Designing a minibinder against a putative acyltransferase from Congregibacter

The surface covered by the binder combines a patch of aromatic and aliphatic side chains, exposed backbone, and polar and charged groups around them. It belongs to a putative acyltransferase from Congregibacter, and the sequence may represent one domain of that protein.

Target sequence: MFDDRCEDRCEDRCEDNGWSCQPFSALSGNDVYDMLQLRSAIFVVEQDCVYLDPDGMDSAGWHHAYRENGRLLAYQRCLPPGTPYEHESSIGRIIVDASQRGKQLGRDLVQRGIDFNLSTWPDSPILIGAQAQLQRFYESLGFTVCSEPYLEDGIKHIHMRHPASR

Starting binder, 83 residues: NPSQELIAEAEEQLERFRDAFAEGKADFEEAGITREILLEMMERLAEEAEEADPEDAAALEELYEDNRSMRLAYIQFYGNNSQ

Backbone model:
């Protein structure tokens, strides 16, 4: 029932300064609603792309979120090895709310997701299906290209891999 | 050649966006790049492609999709409402 922000004086102990990364089963109904509302607003409405954004993998995922005053302001989904990639973990559904423009949260969000995946599944690399336009961005975060380009919904993509921590 | 000139302009613009993302810039306006510029370029590319020679039209159409995909990336990381 209580919001997932820390409420005692030691906010660093309860939540990492508004950051959390929780398995689906630990999310409240309101948490699930907030994340799906944000994903729908961006991936379907703002991007003007008709597709079913909840793709059946959310229940297996860890949902990485940044909140201020209860508002979901940044989000991504961290998926374990086996979902969908047999041997790699993954990260996707990366969103930063428009109110955070000018704060560069997108890079921080993805770096935190990388750190989460590597700590949680240290023997598994991270594999993503990245828009080709963002190749240099993901390279700056330690990913390397590992496929030929391919089209998905008319948009050029590449697979990129971040090494395991081991 | 107006098609080749537009191709060169679009490629240079996209390169500035790619650099801005990789550098983690807080506001793309310093790089001379806004969400509206991508939409304007998409319109210019589409109009030029309708009248271009087949080889140029293919390049213009590819750049149209590159601008569209960059706009989608911008919306993910910076939101659509910039005002």

Nothing here is measured; all structures and outcomes are computed predictions.

Binder helices 1 and 3 make most of the contacts. The binder's F21, A73 and F77 meet the target's nonpolar patch of I94, L134 and F137, while its E15 and D19 form salt bridges with target R136. Each design mutates the reference, meaning the best binder so far, and is compared with it. Mutations always name binder residues.

Design 1. Taken as a pair, F21I+N80V appears to strongly disfavor predicted binding. In helix 1, F21 lies against target L134 and F137, whereas the smaller isoleucine reaches only F137. In the final loop, valine trades a hydrogen bond with target E46 for contact with I42. Either loss could matter, and the starting binder remains the reference.

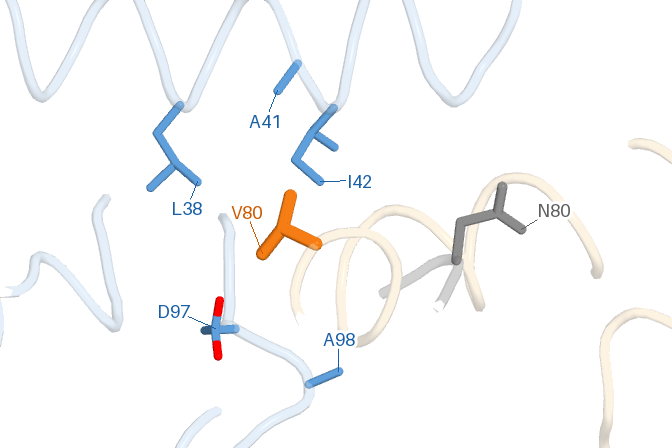
N80V near target I42, with the old binder overlaid on the new pose; the old side chain is gray, the new one orange and target residues blue. Here and below, any dashes link polar atoms that lie close in one sampled model; the description keeps to bonds found in a majority of the models.

Design 2. R18F is predicted to greatly destabilize the complex. This helix 1 arginine hydrogen-bonds to target Q133. Phenylalanine rests against Q133 and R136 but cannot make that bond, and backbone hydrogen bonds from binder A22, G24 and A26 also vanish. The site probably suits a polar side chain. The reference stands.

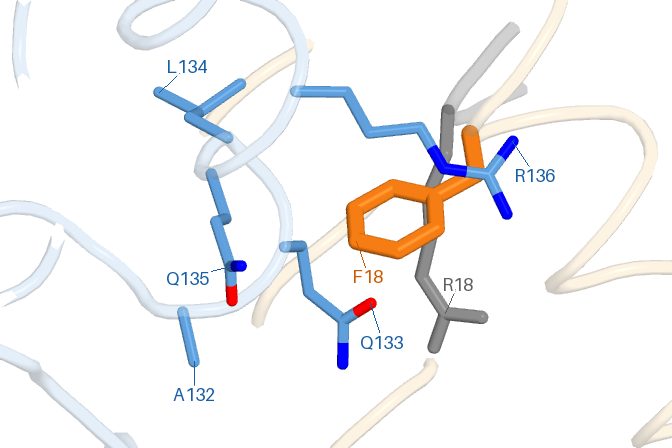
R18F beside target Q133 and R136.

Design 3. With N67M, the binder is expected to bind more strongly than the reference. In helix 3, asparagine only grazes target Q133, and methionine has no lasting target contact. Nearby, binder S69 and Q76 gain hydrogen bonds to target Q133 and Q131, respectively, and F77 reaches L134. The benefit seems indirect, perhaps because methionine favors a helix more than asparagine does. This becomes the reference.

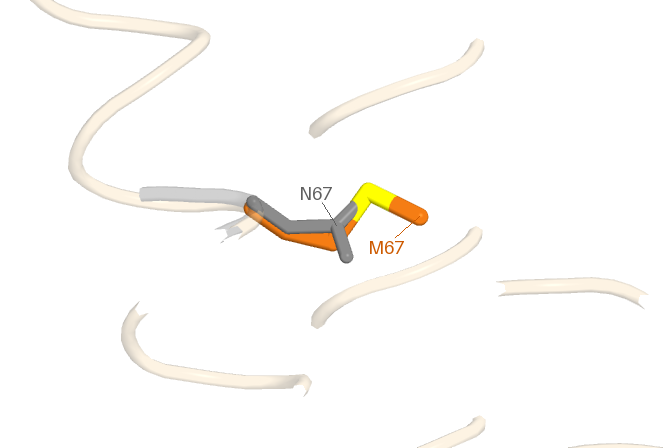
N67M, with no target residue close enough to draw.

Design 4. The predicted binding effect of F28R+E36K is a gain. Neither original helix 2 residue holds a contact with the target. Arginine now reaches target A98, while lysine stays out of the interface. Binder F21 and A22 gain contact with target F137, although some hydrogen bonds elsewhere are lost. The credit cannot be divided, and both mutations join the reference.

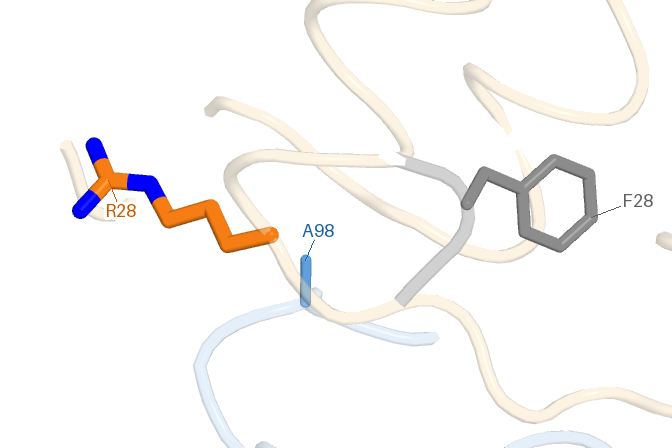
F28R beside target A98, with the old binder overlaid on the new pose.

Design 5. Predicted affinity for D27M+Y78D falls sharply. In the loop after helix 1, methionine gives up D27's salt bridge to target R101 and makes a backbone hydrogen bond with G102. In helix 3, aspartate takes over the pairing with R101 but loses Y78's backbone bond to target V96. Relocating the salt bridge apparently fails to make up for the other changes, and the reference stands.

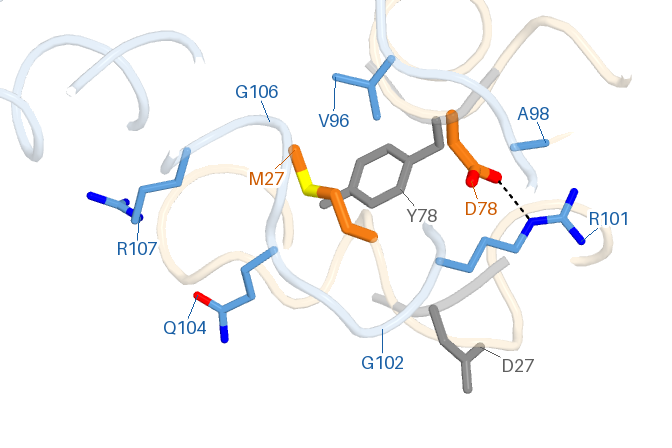
D27M+Y78D near target V96, R101 and G102, with the old binder overlaid on the new pose.

Design 6. Taken together, E15M+A22G appears highly unfavorable for modelled binding. Methionine loses E15's salt bridge to target R136. Glycine removes the methyl group that rests on target R136 and F137, and may also loosen helix 1. Both are plausible causes, and neither mutation is kept.

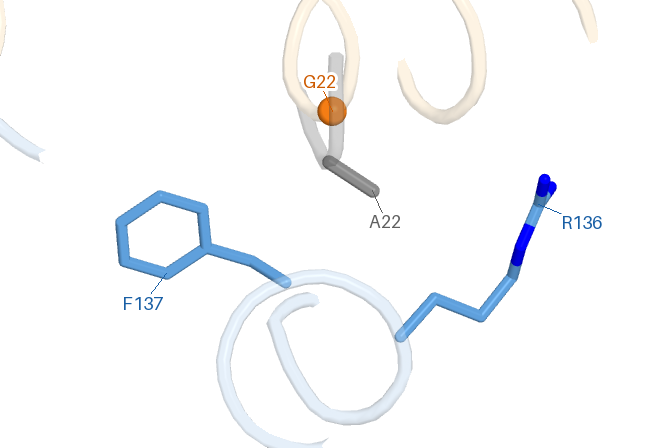
A22G beside target R136 and F137.

Design 7. L72G+F77L greatly destabilizes the modelled complex. Glycine keeps the backbone hydrogen bond to target Q47 but has no side chain to lay against it. Leucine at 77 retains target I94 and F137 but misses L134. Trimming both helix 3 residues probably leaves the interface underfilled, so the reference stands.

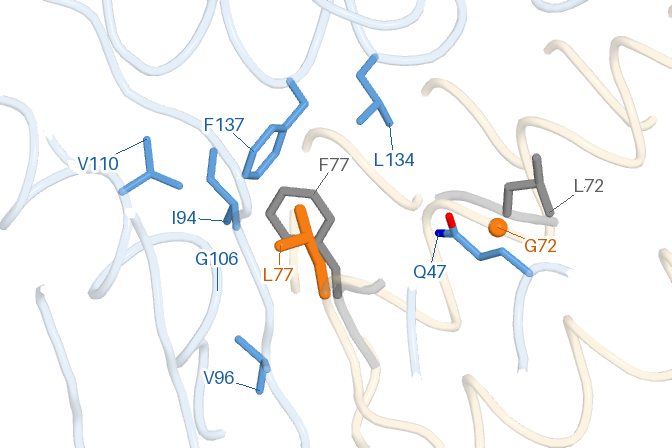
L72G+F77L with target Q47, I94, L134 and F137.

Design 8. The R28L binder is predicted to bind about as strongly as the reference. Leucine preserves arginine's contact with target A98 and adds S99, while binder D27 loses its salt bridge to R101. A positive charge seems unnecessary at 28, but with no clear gain, arginine stays.

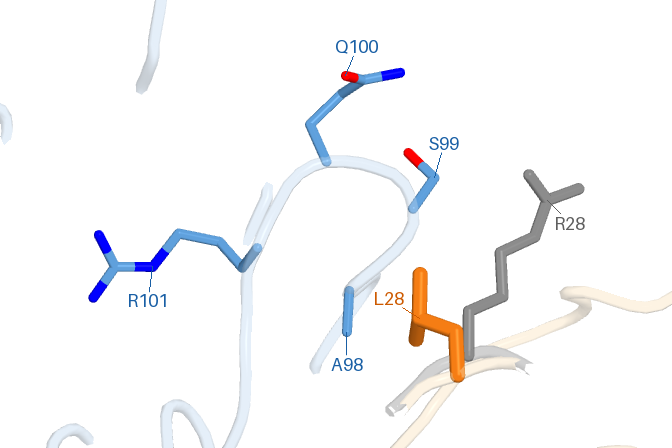
R28L beside target A98 and S99.

Design 9. For E23Y+M70L, the binding prediction is a large loss. At the end of helix 1, tyrosine leans on target R136 and loses E23's backbone hydrogen bond to Q104. In helix 3, leucine touches target Q133 as methionine does. Binder R28 also comes close to target R101, and these like charges may repel. Neither mutation is kept.

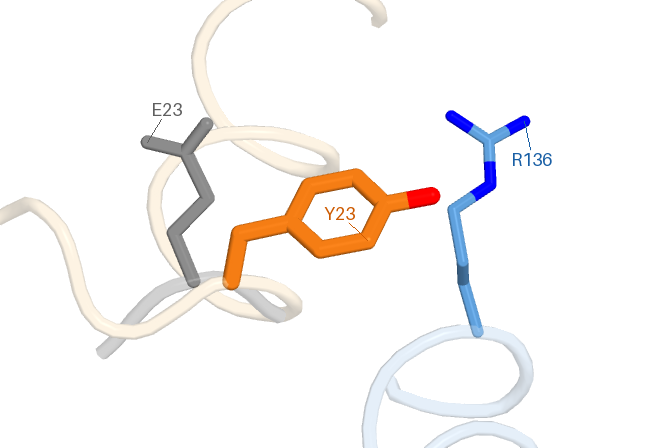
E23Y beside target R136.

Design 10. Predicted affinity rises with G24S+E65N. In the loop after helix 1, glycine hardly meets target Q104, whereas serine nestles against it and forms a hydrogen bond between the backbones. Position 65 in helix 3 only skims the target, at G154 before and at G154 and I155 after. Salt bridges from binder D27 and R35 disappear. Serine offers the more visible explanation, though it is not tested alone. Both mutations enter the reference.

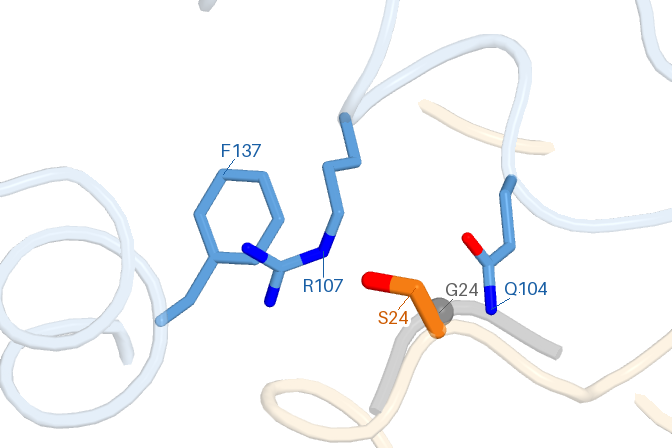
G24S near target Q104, R107 and F137.

Design 11. In combination, K25D+N80Q appears to strongly disfavor computed binding. Aspartate replaces K25's backbone hydrogen bond to target K103 with bonds to the backbone of Q104 and L105, while binder S24 loses its hold on Q104. Glutamine at 80 touches target E46 instead of I42. The new loop bonds may come at the expense of the neighboring ones. The reference stands.

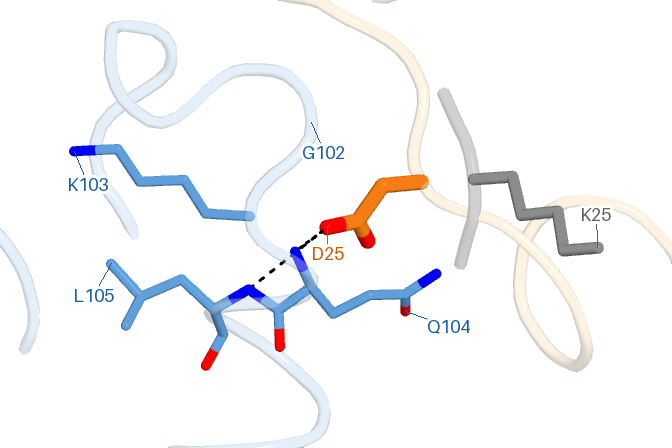
K25D beside target G102, K103, Q104 and L105.

Design 12. A22S+K25N is predicted to destabilize the complex. Serine keeps the backbone hydrogen bond to target R107 but loses alanine's fit against R136 and F137, perhaps because a hydroxyl suits that spot poorly. Asparagine loses the bond to target K103 and only brushes R101 and G102. Neither mutation is kept.

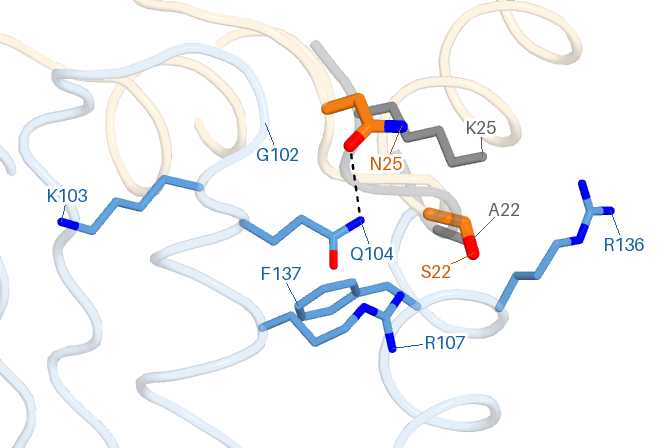
A22S+K25N near target K103, R107, R136 and F137.

Design 13. With E15D, the binder is expected to bind about as well as the reference. The shorter acid keeps the salt bridge to target R136 and adds a backbone hydrogen bond to it. This suggests that either chain length can deliver the charge. Glutamate stays.

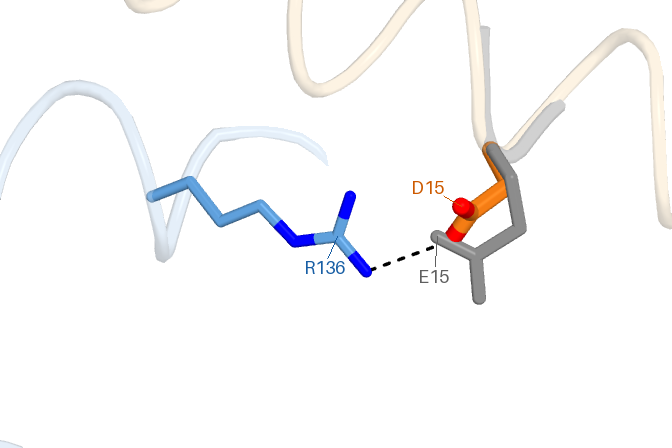
E15D beside target R136.

Design 14. The predicted effect of F21Y on binding is a large loss. Phenylalanine sits against target L134 and F137, but with tyrosine no reliable bound arrangement emerges, so there are no new contacts to compare. The added hydroxyl may crowd the nonpolar patch or be buried without a partner. The reference stands.

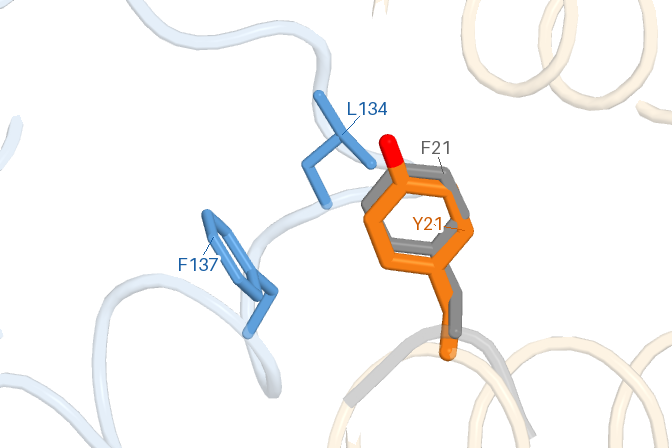
F21Y with target L134 and F137.

Design 15. Predicted affinity for R28W+R68Y drops steeply. Tryptophan loses the contact that R28 now makes with target S99. In helix 3, tyrosine still lies on target I155 but lacks R68's hydrogen bond to the backbone of D153. The rings may fit these sites less well than flexible arginines do. Neither is kept.

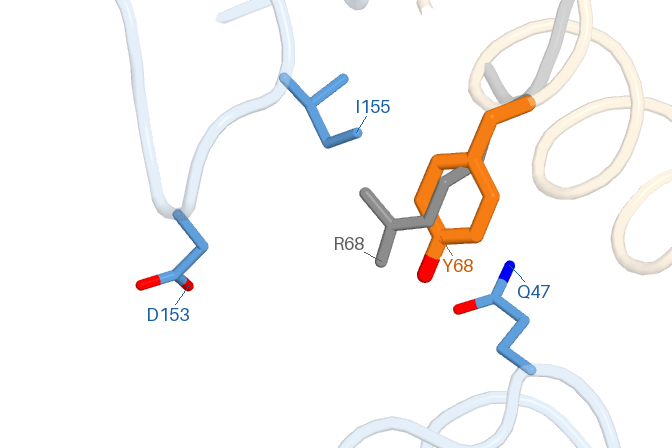
R68Y near target D153 and I155.

Design 16. Taken as a pair, Q76K+Y78F appears to weaken predicted binding greatly. In helix 3, Q76 touches target F43 and I94 and hydrogen-bonds to the backbones of I94 and V96. Lysine keeps F43 and V96 but abandons I94, bonding to Q47 and Q131 instead. Phenylalanine adds a backbone bond to target A98, which Y78 by now scarcely reaches. Placing a charge in the amide's close-fitting site may be the problem, though the pair prevents certainty. The reference stands.

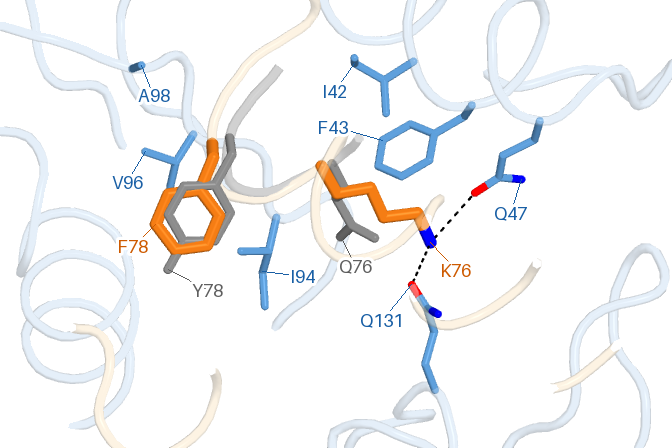
Q76K+Y78F among target F43, Q47, I94, V96, A98 and Q131.

The best binder overall is design 10, carrying G24S+F28R+E36K+E65N+N67M. It is predicted to bind far better than the starting binder, with a confidently modelled interface.

Final sequence: NPSQELIAEAEEQLERFRDAFAESKADREEAGITRKILLEMMERLAEEAEEADPEDAAALEELYNDMRSMRLAYIQFYGNNSQ

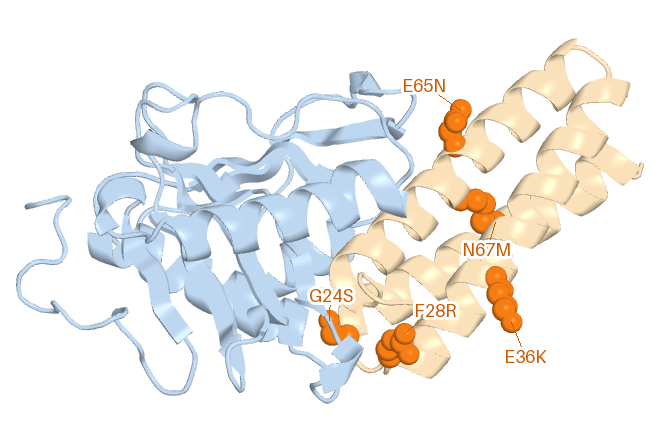
The final complex, with the target pale blue, the binder pale orange and side chains that differ from the start as orange spheres.

What does this target want? The predictions favor phenylalanines at binder positions 21 and 77 and alanine at 22 against the target patch of I94, L134 and F137, with leucine at 72 against Q47. They favor polar partners around that patch: binder Q76 for the target backbone at I94 and V96, R18 for Q133, R68 for the backbone of D153, and acids at 15 and 19 for R136. Binder S24 and K25 hold the target loop at K103 and Q104. Position 15 accepts either acid, position 28 accepts arginine or leucine, and methionine at 67 helps without a steady target contact.

The clearest changes to avoid, according to the predictions, are tyrosine at 21 and phenylalanine at 18. Smaller side chains at 21, 72 or 77, glycine or serine at 22, and lysine at 76 also look unfavorable, though that evidence comes only from paired mutations.